Designing an antibody Fv against a DUF4031 domain-containing protein

The target is a DUF4031 domain-containing protein from Actinomycetes, and the sequence used may be just one domain of it. Every structure and outcome here comes from computer prediction, and none has been confirmed by experiment.

Target sequence: MTVYVDNARIPARVGRHATTWSHLFADTQDELHAFAARLGLRRSWFQDPVKIGKPFKARPGSRAAENWHYDVTESKRAQAVRLGAVEVSWRDAVAIINARYQAGQGAESEMEKQA

Starting antibody, heavy-chain and light-chain variable domains: VH: DVQLQESGPSLVKPSQTLSLTCSVTGDSINNYAWSWIRKFPGNRLEYMGYVDFLGSTYYNPSLKSRISITRDTSKNQYYLDLNSVTTEDTATYYCANLNLNYWGQGTLVTVSA VL: DIVLTQSPATLSVTPGNSVSLSCRASQSVYSALHWYQQKSHESPRLLIKYSSELLSGIPSRFSGSGSGTDFTLSINSVETEDFGMYFCQQRLRPLATFGGGTKLEIK

Predicted starting complex, target first:
Amino acid sequence: MTVYVDNARIPARVGRHATTWSHLFADTQDELHAFAARLGLRRSWFQDPVKIGKPFKARPGSRAAENWHYDVTESKRAQAVRLGAVEVSWRDAVAIINARYQAGQGAESEMEKQA
Amino acid sequence: DVQLQESGPSLVKPSQTLSLTCSVTGDSINNYAWSWIRKFPGNRLEYMGYVDFLGSTYYNPSLKSRISITRDTSKNQYYLDLNSVTTEDTATYYCANLNLNYWGQGTLVTVSA
Amino acid sequence: DIVLTQSPATLSVTPGNSVSLSCRASQSVYSALHWYQQKSHESPRLLIKYSSELLSGIPSRFSGSGSGTDFTLSINSVETEDFGMYFCQQRLRPLATFGGGTKLEIK
Repeated sequence: MTVYVDNARIPARVGRHATTWSHLFADTQDELHAFAARLGLRRSWFQDPVKIGKPFKARPGSRAAENWHYDVTESKRAQAVRLGAVEVSWRDAVAIINARYQAGQGAESEMEKQA
Repeated sequence: DVQLQESGPSLVKPSQTLSLTCSVTGDSINNYAWSWIRKFPGNRLEYMGYVDFLGSTYYNPSLKSRISITRDTSKNQYYLDLNSVTTEDTATYYCANLNLNYWGQGTLVTVSA
Repeated sequence: DIVLTQSPATLSVTPGNSVSLSCRASQSVYSALHWYQQKSHESPRLLIKYSSELLSGIPSRFSGSGSGTDFTLSINSVETEDFGMYFCQQRLRPLATFGGGTKLEIK
């Protein structure tokens, strides 16, 4: 439903070029992957905290596991915004992911009661 | 760089379909998602819906049964069809990108017998 | 649906005086609240994004503040070119919604 790009702009080098990284994320992973492909991002650049640790892999179902994203340069960030990504501050990105995580915890609790 | 221009009839009879075209220049429509917005007499804005870069559509629930937004990438245009109009659909219609930072000039459409 | 409620509906002001326009959201939109100006016979123009980020080319007498549900657009020393409609807008969800607008008019 919605794809987001934050304003982290973490300094980095890609090859010999100075750039910044911001985070591209979404309401669902399927929407994120489709959007990222349009940007020309490779699927292998996907940062899945359950599969890739820095320094540790996140536990499935944890809040940290919800931090899946792609890193985007300033150029790709601008392109993402043109394609319809919602610009959010880093603080708001955290709040959005927290709210998504909390909603999932409520839904899982209801399903457990029914089982 | 991106410029938008609405075109279509200025007068539509009740029960007919209102059909508008947005012509996009300065960039490919495949690089953006595209919206329709209308302003009623009395200055209230209503967001009508959008079409994304994959052609998927998202509509205001108040219009869901009557609205269609489509695009033609070969003509660099996208379209609004609003079915079964009434006088309550009299408004200035705008095309815009999804982020609402590029707008067309707007076109007044009057629905009158 | 996120409902945005603007107040007052109309503000009458003498040029040179300052005003504040209010926008209240029915649920938190964090800082993702944007302000538009629409003068007669023109398309809406984005003034402020993300509650307080003034766009390039917009006069510094405009400012914005707030987060969560309560937001304010301020115009310090209103000029004659500032009269028109002002709308708040959110796009945190896939569908944008607009406030009902505030008409700024000469007193």

Residues are numbered sequentially along each chain, so the numbers may differ from standard antibody schemes.

In the starting model, the heavy chain covers the end of a target helix and the loop that follows. Heavy-chain Tyr32 (CDR-H1) rests against target Arg82, and Phe53 (CDR-H2) against target Phe35, Arg38 and Leu83. In CDR-H3, Leu98 lies over target Gly84, while Asn99 hydrogen-bonds to the backbone of target Val81.

The light chain continues along the target's loop, strand and next helix. Light-chain Arg91 (CDR-L3) and Tyr50 (CDR-L2) hydrogen-bond to the backbone between target Gly84 and Val88. In CDR-L1, Tyr30 spans target Asp92, Ala95 and Ile96, and the backbone of Ser31 bonds to Asp92. Light-chain Leu92 also meets target Ile96. This design is the first baseline, the best design so far, on which each mutant is built and against which it is judged.

1. Light-chain L92S makes predicted binding much weaker. In the baseline, this CDR-L3 leucine sits against Ile96 on the target helix, pairing nonpolar side chains. Serine is short and polar, so it probably leaves that greasy surface uncovered. The mutant cannot be placed reliably on the target, and Leu92 stays.

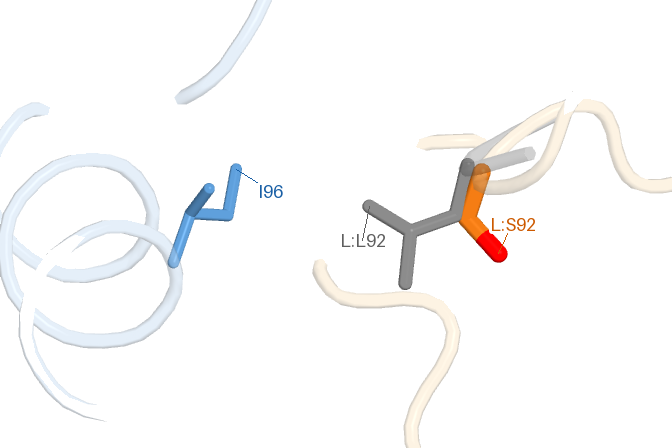
Light-chain L92S near target Ile96, with the old side chain in gray, the new one in orange and target residues in blue. Here and below, any dashes link polar atoms that lie close in one sampled model; the text goes by what most predictions agree on, which may be fewer bonds.

2. Light-chain Y50W underperforms in silico. Tyr50 lies against target Glu87 and Val88 and hydrogen-bonds to their backbone. Tryptophan still covers both residues, but the hydrogen bonding disappears. The likely lesson is that an aromatic surface alone is not enough at this strand, which also offers backbone groups to a well-placed polar atom. The swap is dropped.

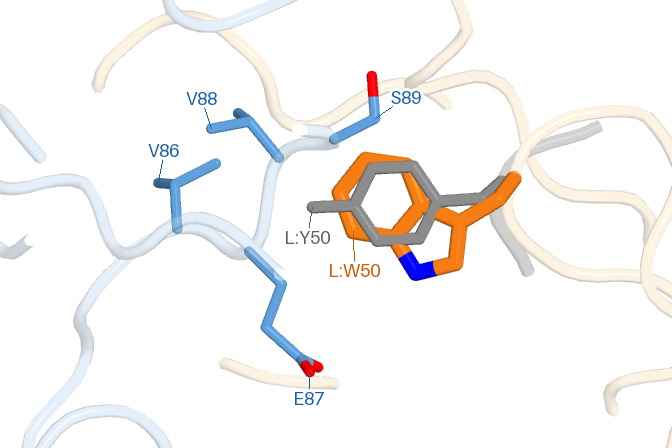
Light-chain Y50W beside target Val86, Glu87, Val88 and Ser89.

3. Heavy-chain Y32F leaves predicted affinity about the same. Phenylalanine rests against target Arg82 just as tyrosine does, and a flat ring is a common partner for an arginine side chain. The hydroxyl appears to contribute little here. With nothing gained, the baseline keeps Tyr32.

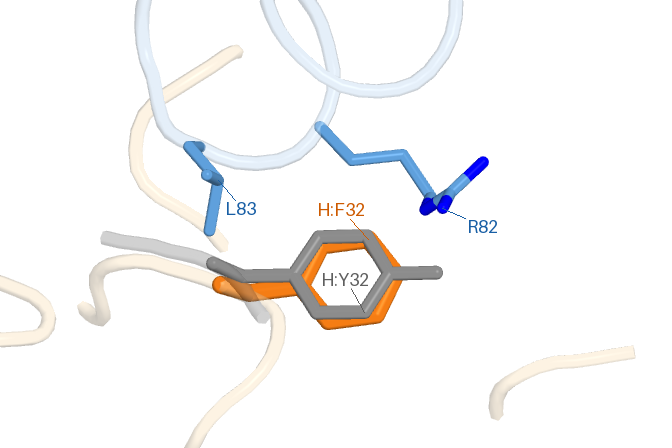
Heavy-chain Y32F beside target Arg82 and Leu83.

4. Light-chain R91L is disfavored by the calculation. Arg91 hydrogen-bonds to the backbone of target Gly84 and Ala85 and leans on Val86. Leucine has no side-chain donor and only grazes Val86. Although these target residues have small or nonpolar side chains, their exposed backbone is polar, which probably explains why a long hydrogen-bond donor suits the spot better. Arg91 is retained.

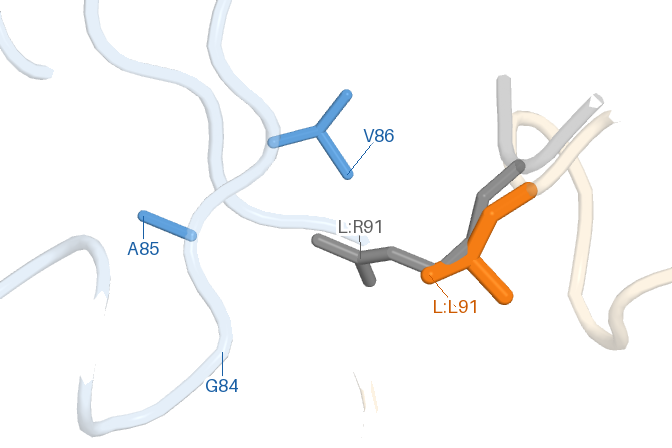
Light-chain R91L with target Gly84, Ala85 and Val86.

5. With light-chain Y30S, predicted affinity falls. The tyrosine stretches along the target helix, touching Asp92, Ala95 and Ile96. Serine reaches only Asp92, giving up the nonpolar part of that patch. Side-chain size seems to matter for covering this face of the helix, and the baseline is unchanged.

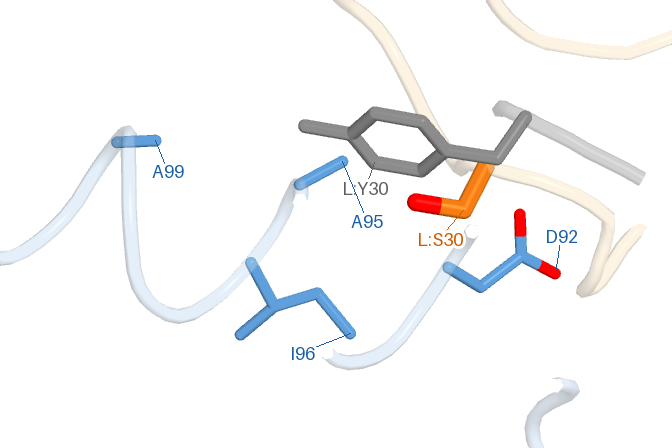
Light-chain Y30S against target Asp92, Ala95, Ile96 and Ala99.

6. Light-chain R91E causes the modelled interface to deteriorate sharply. No dependable binding mode emerges, so the explanation rests on the old contacts. Glutamate cannot donate hydrogen bonds to the target backbone at Gly84 and Ala85, and it would bring negative charge toward carbonyl oxygens and the nearby target Glu87. That may be why it fares worse than neutral leucine does. The swap is discarded.

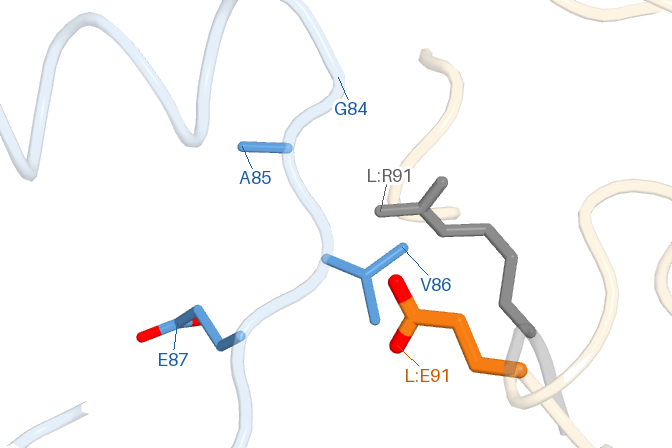
Light-chain R91E, laid onto the earlier design's pose, with target Gly84, Ala85, Val86 and Glu87.

7. Light-chain Y30A/R91L underperforms by a wide margin in silico, and its position on the target is uncertain. The pair removes both the ring covering target Asp92, Ala95 and Ile96 and the donor facing Gly84 and Ala85. R91L alone produces a smaller setback, so losing Tyr30 as well plausibly compounds the damage. Neither swap is kept.

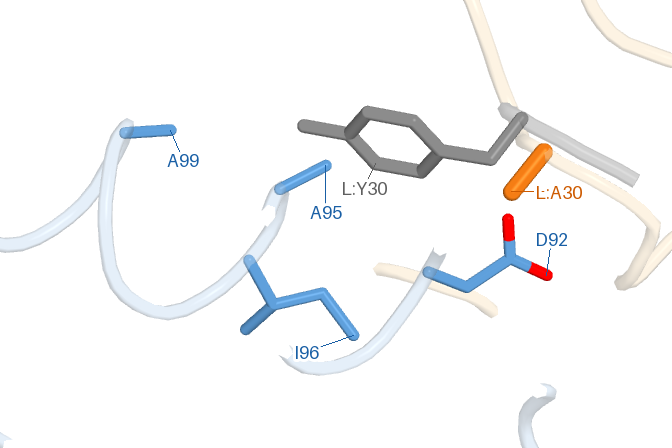
Light-chain Y30A, part of this mutant, near target Asp92, Ala95, Ile96 and Ala99.

8. Heavy-chain A33N with light-chain Y50F gives far weaker predicted binding. Heavy-chain Ala33 only brushes target Arg82 and Leu83, and asparagine adds polar bulk where space may be limited. Phenylalanine at light-chain position 50 lacks the hydroxyl that can bond to the backbone of target Glu87 and Val88. The prediction settles on no clear arrangement, and the loss cannot be divided between the swaps. Both are dropped.

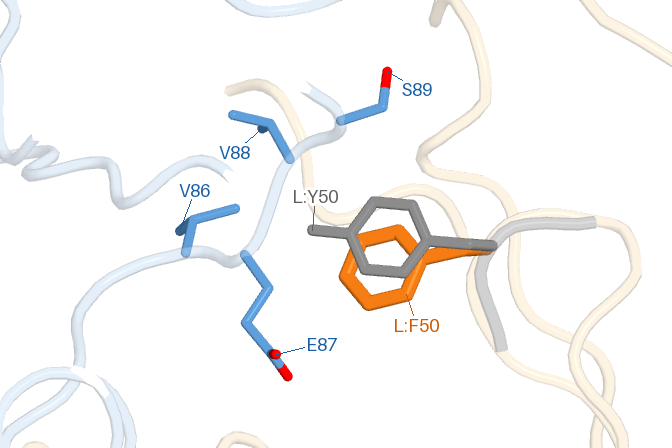
Light-chain Y50F, part of this mutant, beside target Val86, Glu87, Val88 and Ser89.

9. Heavy-chain Y32R makes no appreciable difference to the calculation. The new arginine keeps contact with target Arg82, although it brings a positive charge close to another. Arginines can stack through their flat ends, which may offset the repulsion. Together with Y32F, this suggests that the position accepts various large side chains able to lie along Arg82. Tyr32 remains.

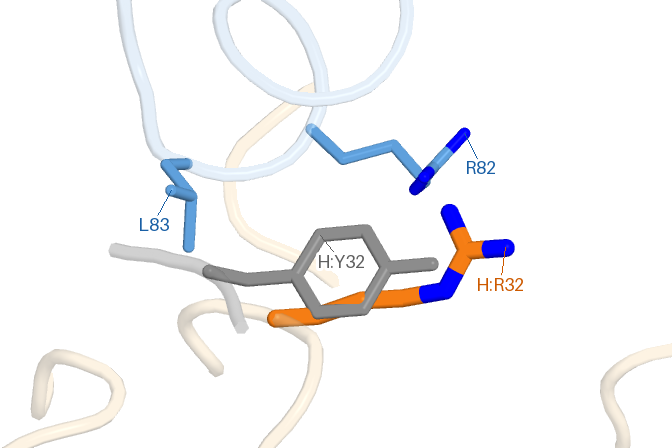
Heavy-chain Y32R beside target Arg82 and Leu83.

10. Heavy-chain N31R with light-chain A32V outperforms the baseline in silico. Light-chain Ala32 makes only glancing contact with target Asp92, whereas valine settles against Val86 on the target strand, a natural nonpolar match. Heavy-chain Asn31 skims target Arg82 and Leu83, and its replacement puts a like charge near Arg82, which does not obviously explain a gain. The valine contact is the easier one to rationalize, but neither swap is tested alone. Both enter the new baseline.

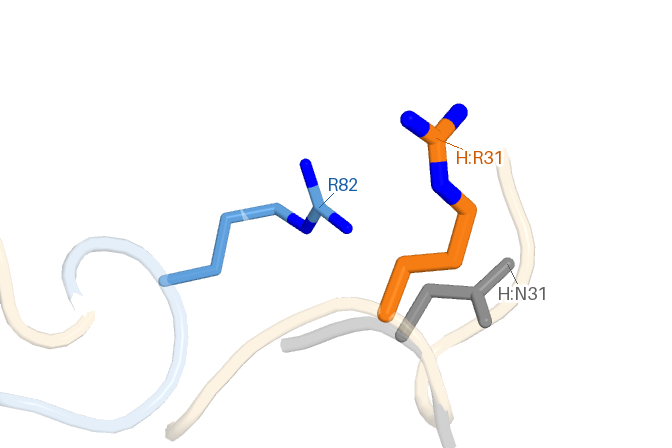
Heavy-chain N31R near target Arg82, with the old binder laid onto the new pose.

11. Heavy-chain Y32F/L98G is strongly disfavored by the calculation and yields no trustworthy complex. In the current baseline, Tyr32 rests on target Arg82, and Leu98 lightly touches target Leu83 and Gly84. Since Y32F is neutral on the earlier baseline, suspicion falls on L98G, though it is not tested separately. Glycine removes the side chain and may make CDR-H3 too flexible. The baseline stands.

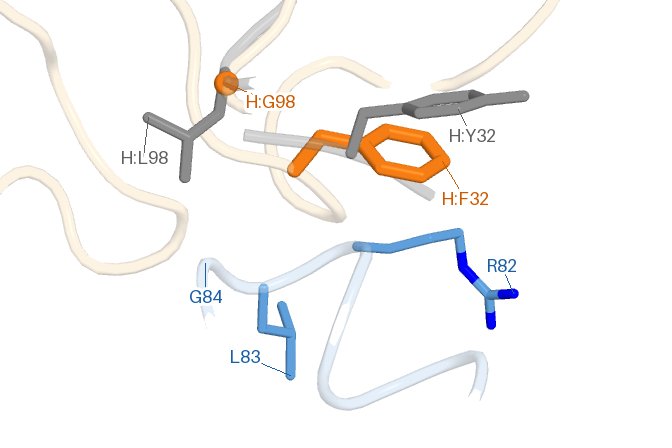
Heavy-chain Y32F/L98G with target Arg82, Leu83 and Gly84.

12. For heavy-chain F53Y with light-chain Y30N, predicted affinity falls steeply. Heavy-chain Phe53 sits against target Leu83, where an added hydroxyl might be hard to accommodate. Asparagine at light-chain position 30 is smaller than the ring that covers target Asp92, Ala95 and Ile96, and is polar, recalling the serine mutant. Without a reliable model of the complex, either swap could be responsible, and neither is carried forward.

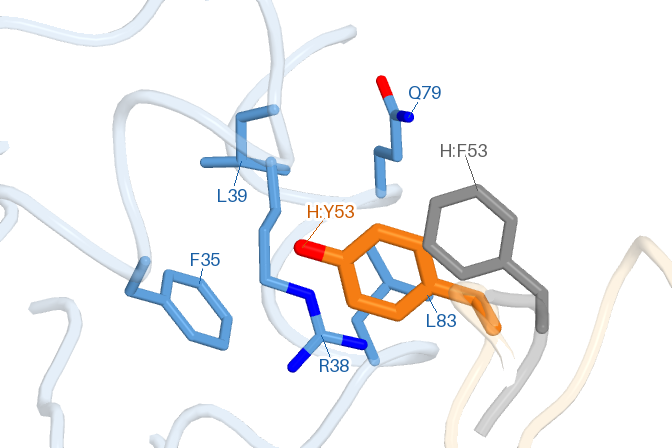
Heavy-chain F53Y, laid onto the earlier design's pose, with target Phe35, Arg38, Leu39, Gln79 and Leu83.

13. With heavy-chain A33V, the modelled interface deteriorates. Alanine's faint contact with target Arg82 gives way to equally faint contacts with Leu83 and Gly84. Meanwhile, light-chain Arg91 loses its hydrogen bond to the backbone of target Gly84. The branched side chain seems to shift the fit enough to disturb the other chain, without gaining a snug contact of its own. Ala33 is kept.

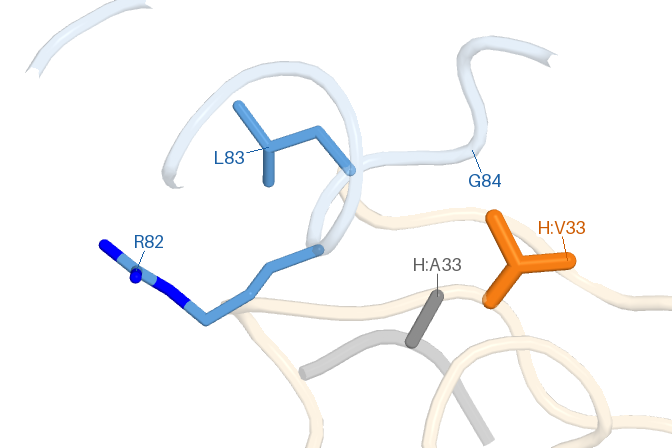
Heavy-chain A33V near target Arg82, Leu83 and Gly84.

14. Heavy-chain L98I makes predicted binding stronger. Leucine sits only loosely by target Leu83 and Gly84 in the baseline, while isoleucine fits firmly against Gly84. The two side chains are the same size, but isoleucine branches closer to the backbone. That shape probably suits the shallow surface at a glycine, which has no side chain to offer. This mutant becomes the baseline.

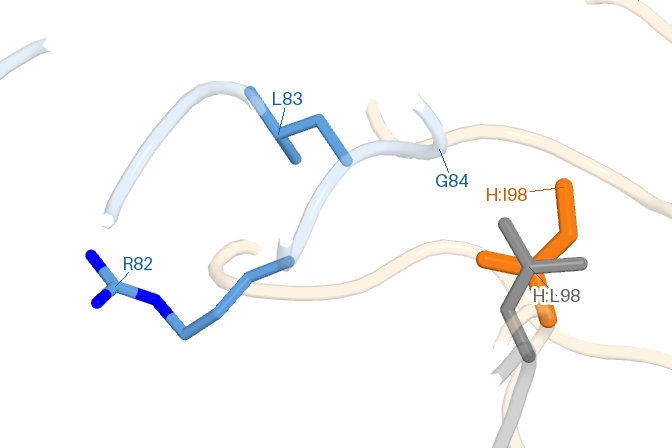
Heavy-chain L98I with target Arg82, Leu83 and Gly84.

15. Heavy-chain A33R with light-chain Y30L underperforms badly in silico. Heavy-chain Ala33 now shares a backbone-to-backbone hydrogen bond with target Arg82, a close approach that a bulky, positive arginine could disrupt. Leucine keeps light-chain position 30 nonpolar but lacks tyrosine's reach across target Asp92, Ala95 and Ile96. The mutant has no convincing placement, so these explanations remain tentative and cannot be separated. Both swaps are set aside.

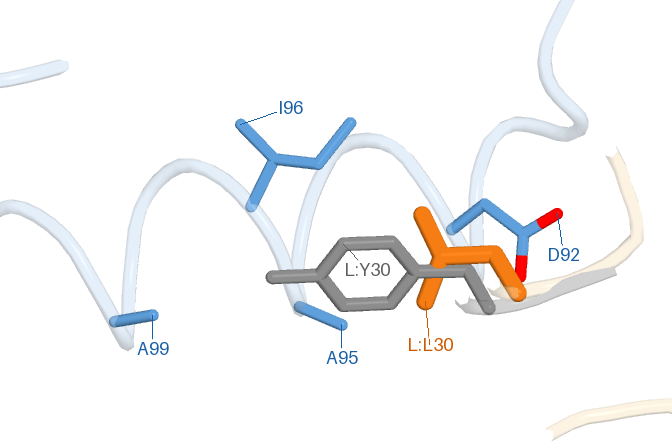
Light-chain Y30L, part of this mutant, near target Asp92, Ala95, Ile96 and Ala99.

16. Light-chain Y50H/L92E leads to much weaker predicted binding. Histidine preserves both the contact with target Glu87 and the hydrogen bond to its backbone. The visible losses lie in CDR-L3. Leu92 bonds through its backbone to target Thr2 in this baseline, whereas Glu92 scarcely reaches it, and neighboring light-chain Arg93 loses its hydrogen bond to target Tyr4. This points toward L92E unsettling the loop, although a cost from Y50H cannot be excluded. Neither swap is adopted.

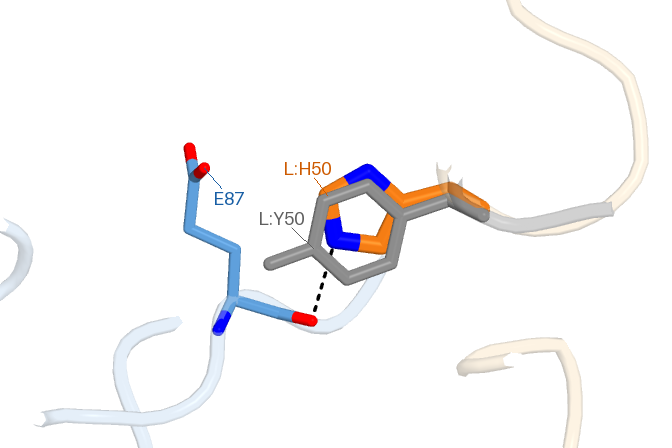
Light-chain Y50H, part of this mutant, beside target Glu87.

The best design overall is the mutant from step 14, carrying heavy-chain N31R/L98I and light-chain A32V. Its predicted binding is much stronger than that of the starting antibody, though the modelled interface is only moderately certain.

Final design: VH: DVQLQESGPSLVKPSQTLSLTCSVTGDSINRYAWSWIRKFPGNRLEYMGYVDFLGSTYYNPSLKSRISITRDTSKNQYYLDLNSVTTEDTATYYCANINLNYWGQGTLVTVSA VL: DIVLTQSPATLSVTPGNSVSLSCRASQSVYSVLHWYQQKSHESPRLLIKYSSELLSGIPSRFSGSGSGTDFTLSINSVETEDFGMYFCQQRLRPLATFGGGTKLEIK

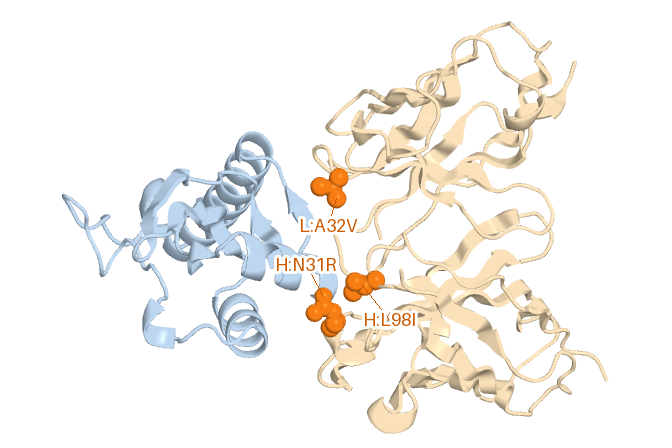
The whole final complex, with the target in pale blue, the binder in pale orange and the side chains that differ from the start as orange spheres.

The final model also shows contacts from unchanged residues that are not seen at the start. Heavy-chain Asp52 forms a salt bridge with target Arg38, which heavy-chain Leu54 also touches. Light-chain Arg93 bonds to target Tyr4 and forms a salt bridge with Asp27, while light-chain Pro94 rests on target Met1. None of these binder residues is swapped, so their individual value is unknown.

For this target, the predictions favor a binder that follows the stretch from Val81 to Glu87, meeting its exposed backbone with hydrogen bonds and its nonpolar surface with closely fitting side chains. On the light chain, they favor arginine at 91 for the target's Gly84 loop, tyrosine at 50 for the strand, a broad aromatic ring at 30 for the helix around Ile96, and leucine at 92. Light-chain Val32 against target Val86 belongs to the preferred design, though its benefit is seen only together with heavy-chain Arg31. On the heavy chain, they favor isoleucine at 98 over target Gly84 and a small alanine at 33, while position 32 accepts tyrosine, phenylalanine or arginine. The calculations argue against shrinking light-chain Tyr30 or Leu92, removing the hydrogen-bonding groups at light-chain positions 50 and 91, placing acidic residues at light-chain 91 and probably 92, and adding bulk at heavy-chain position 33.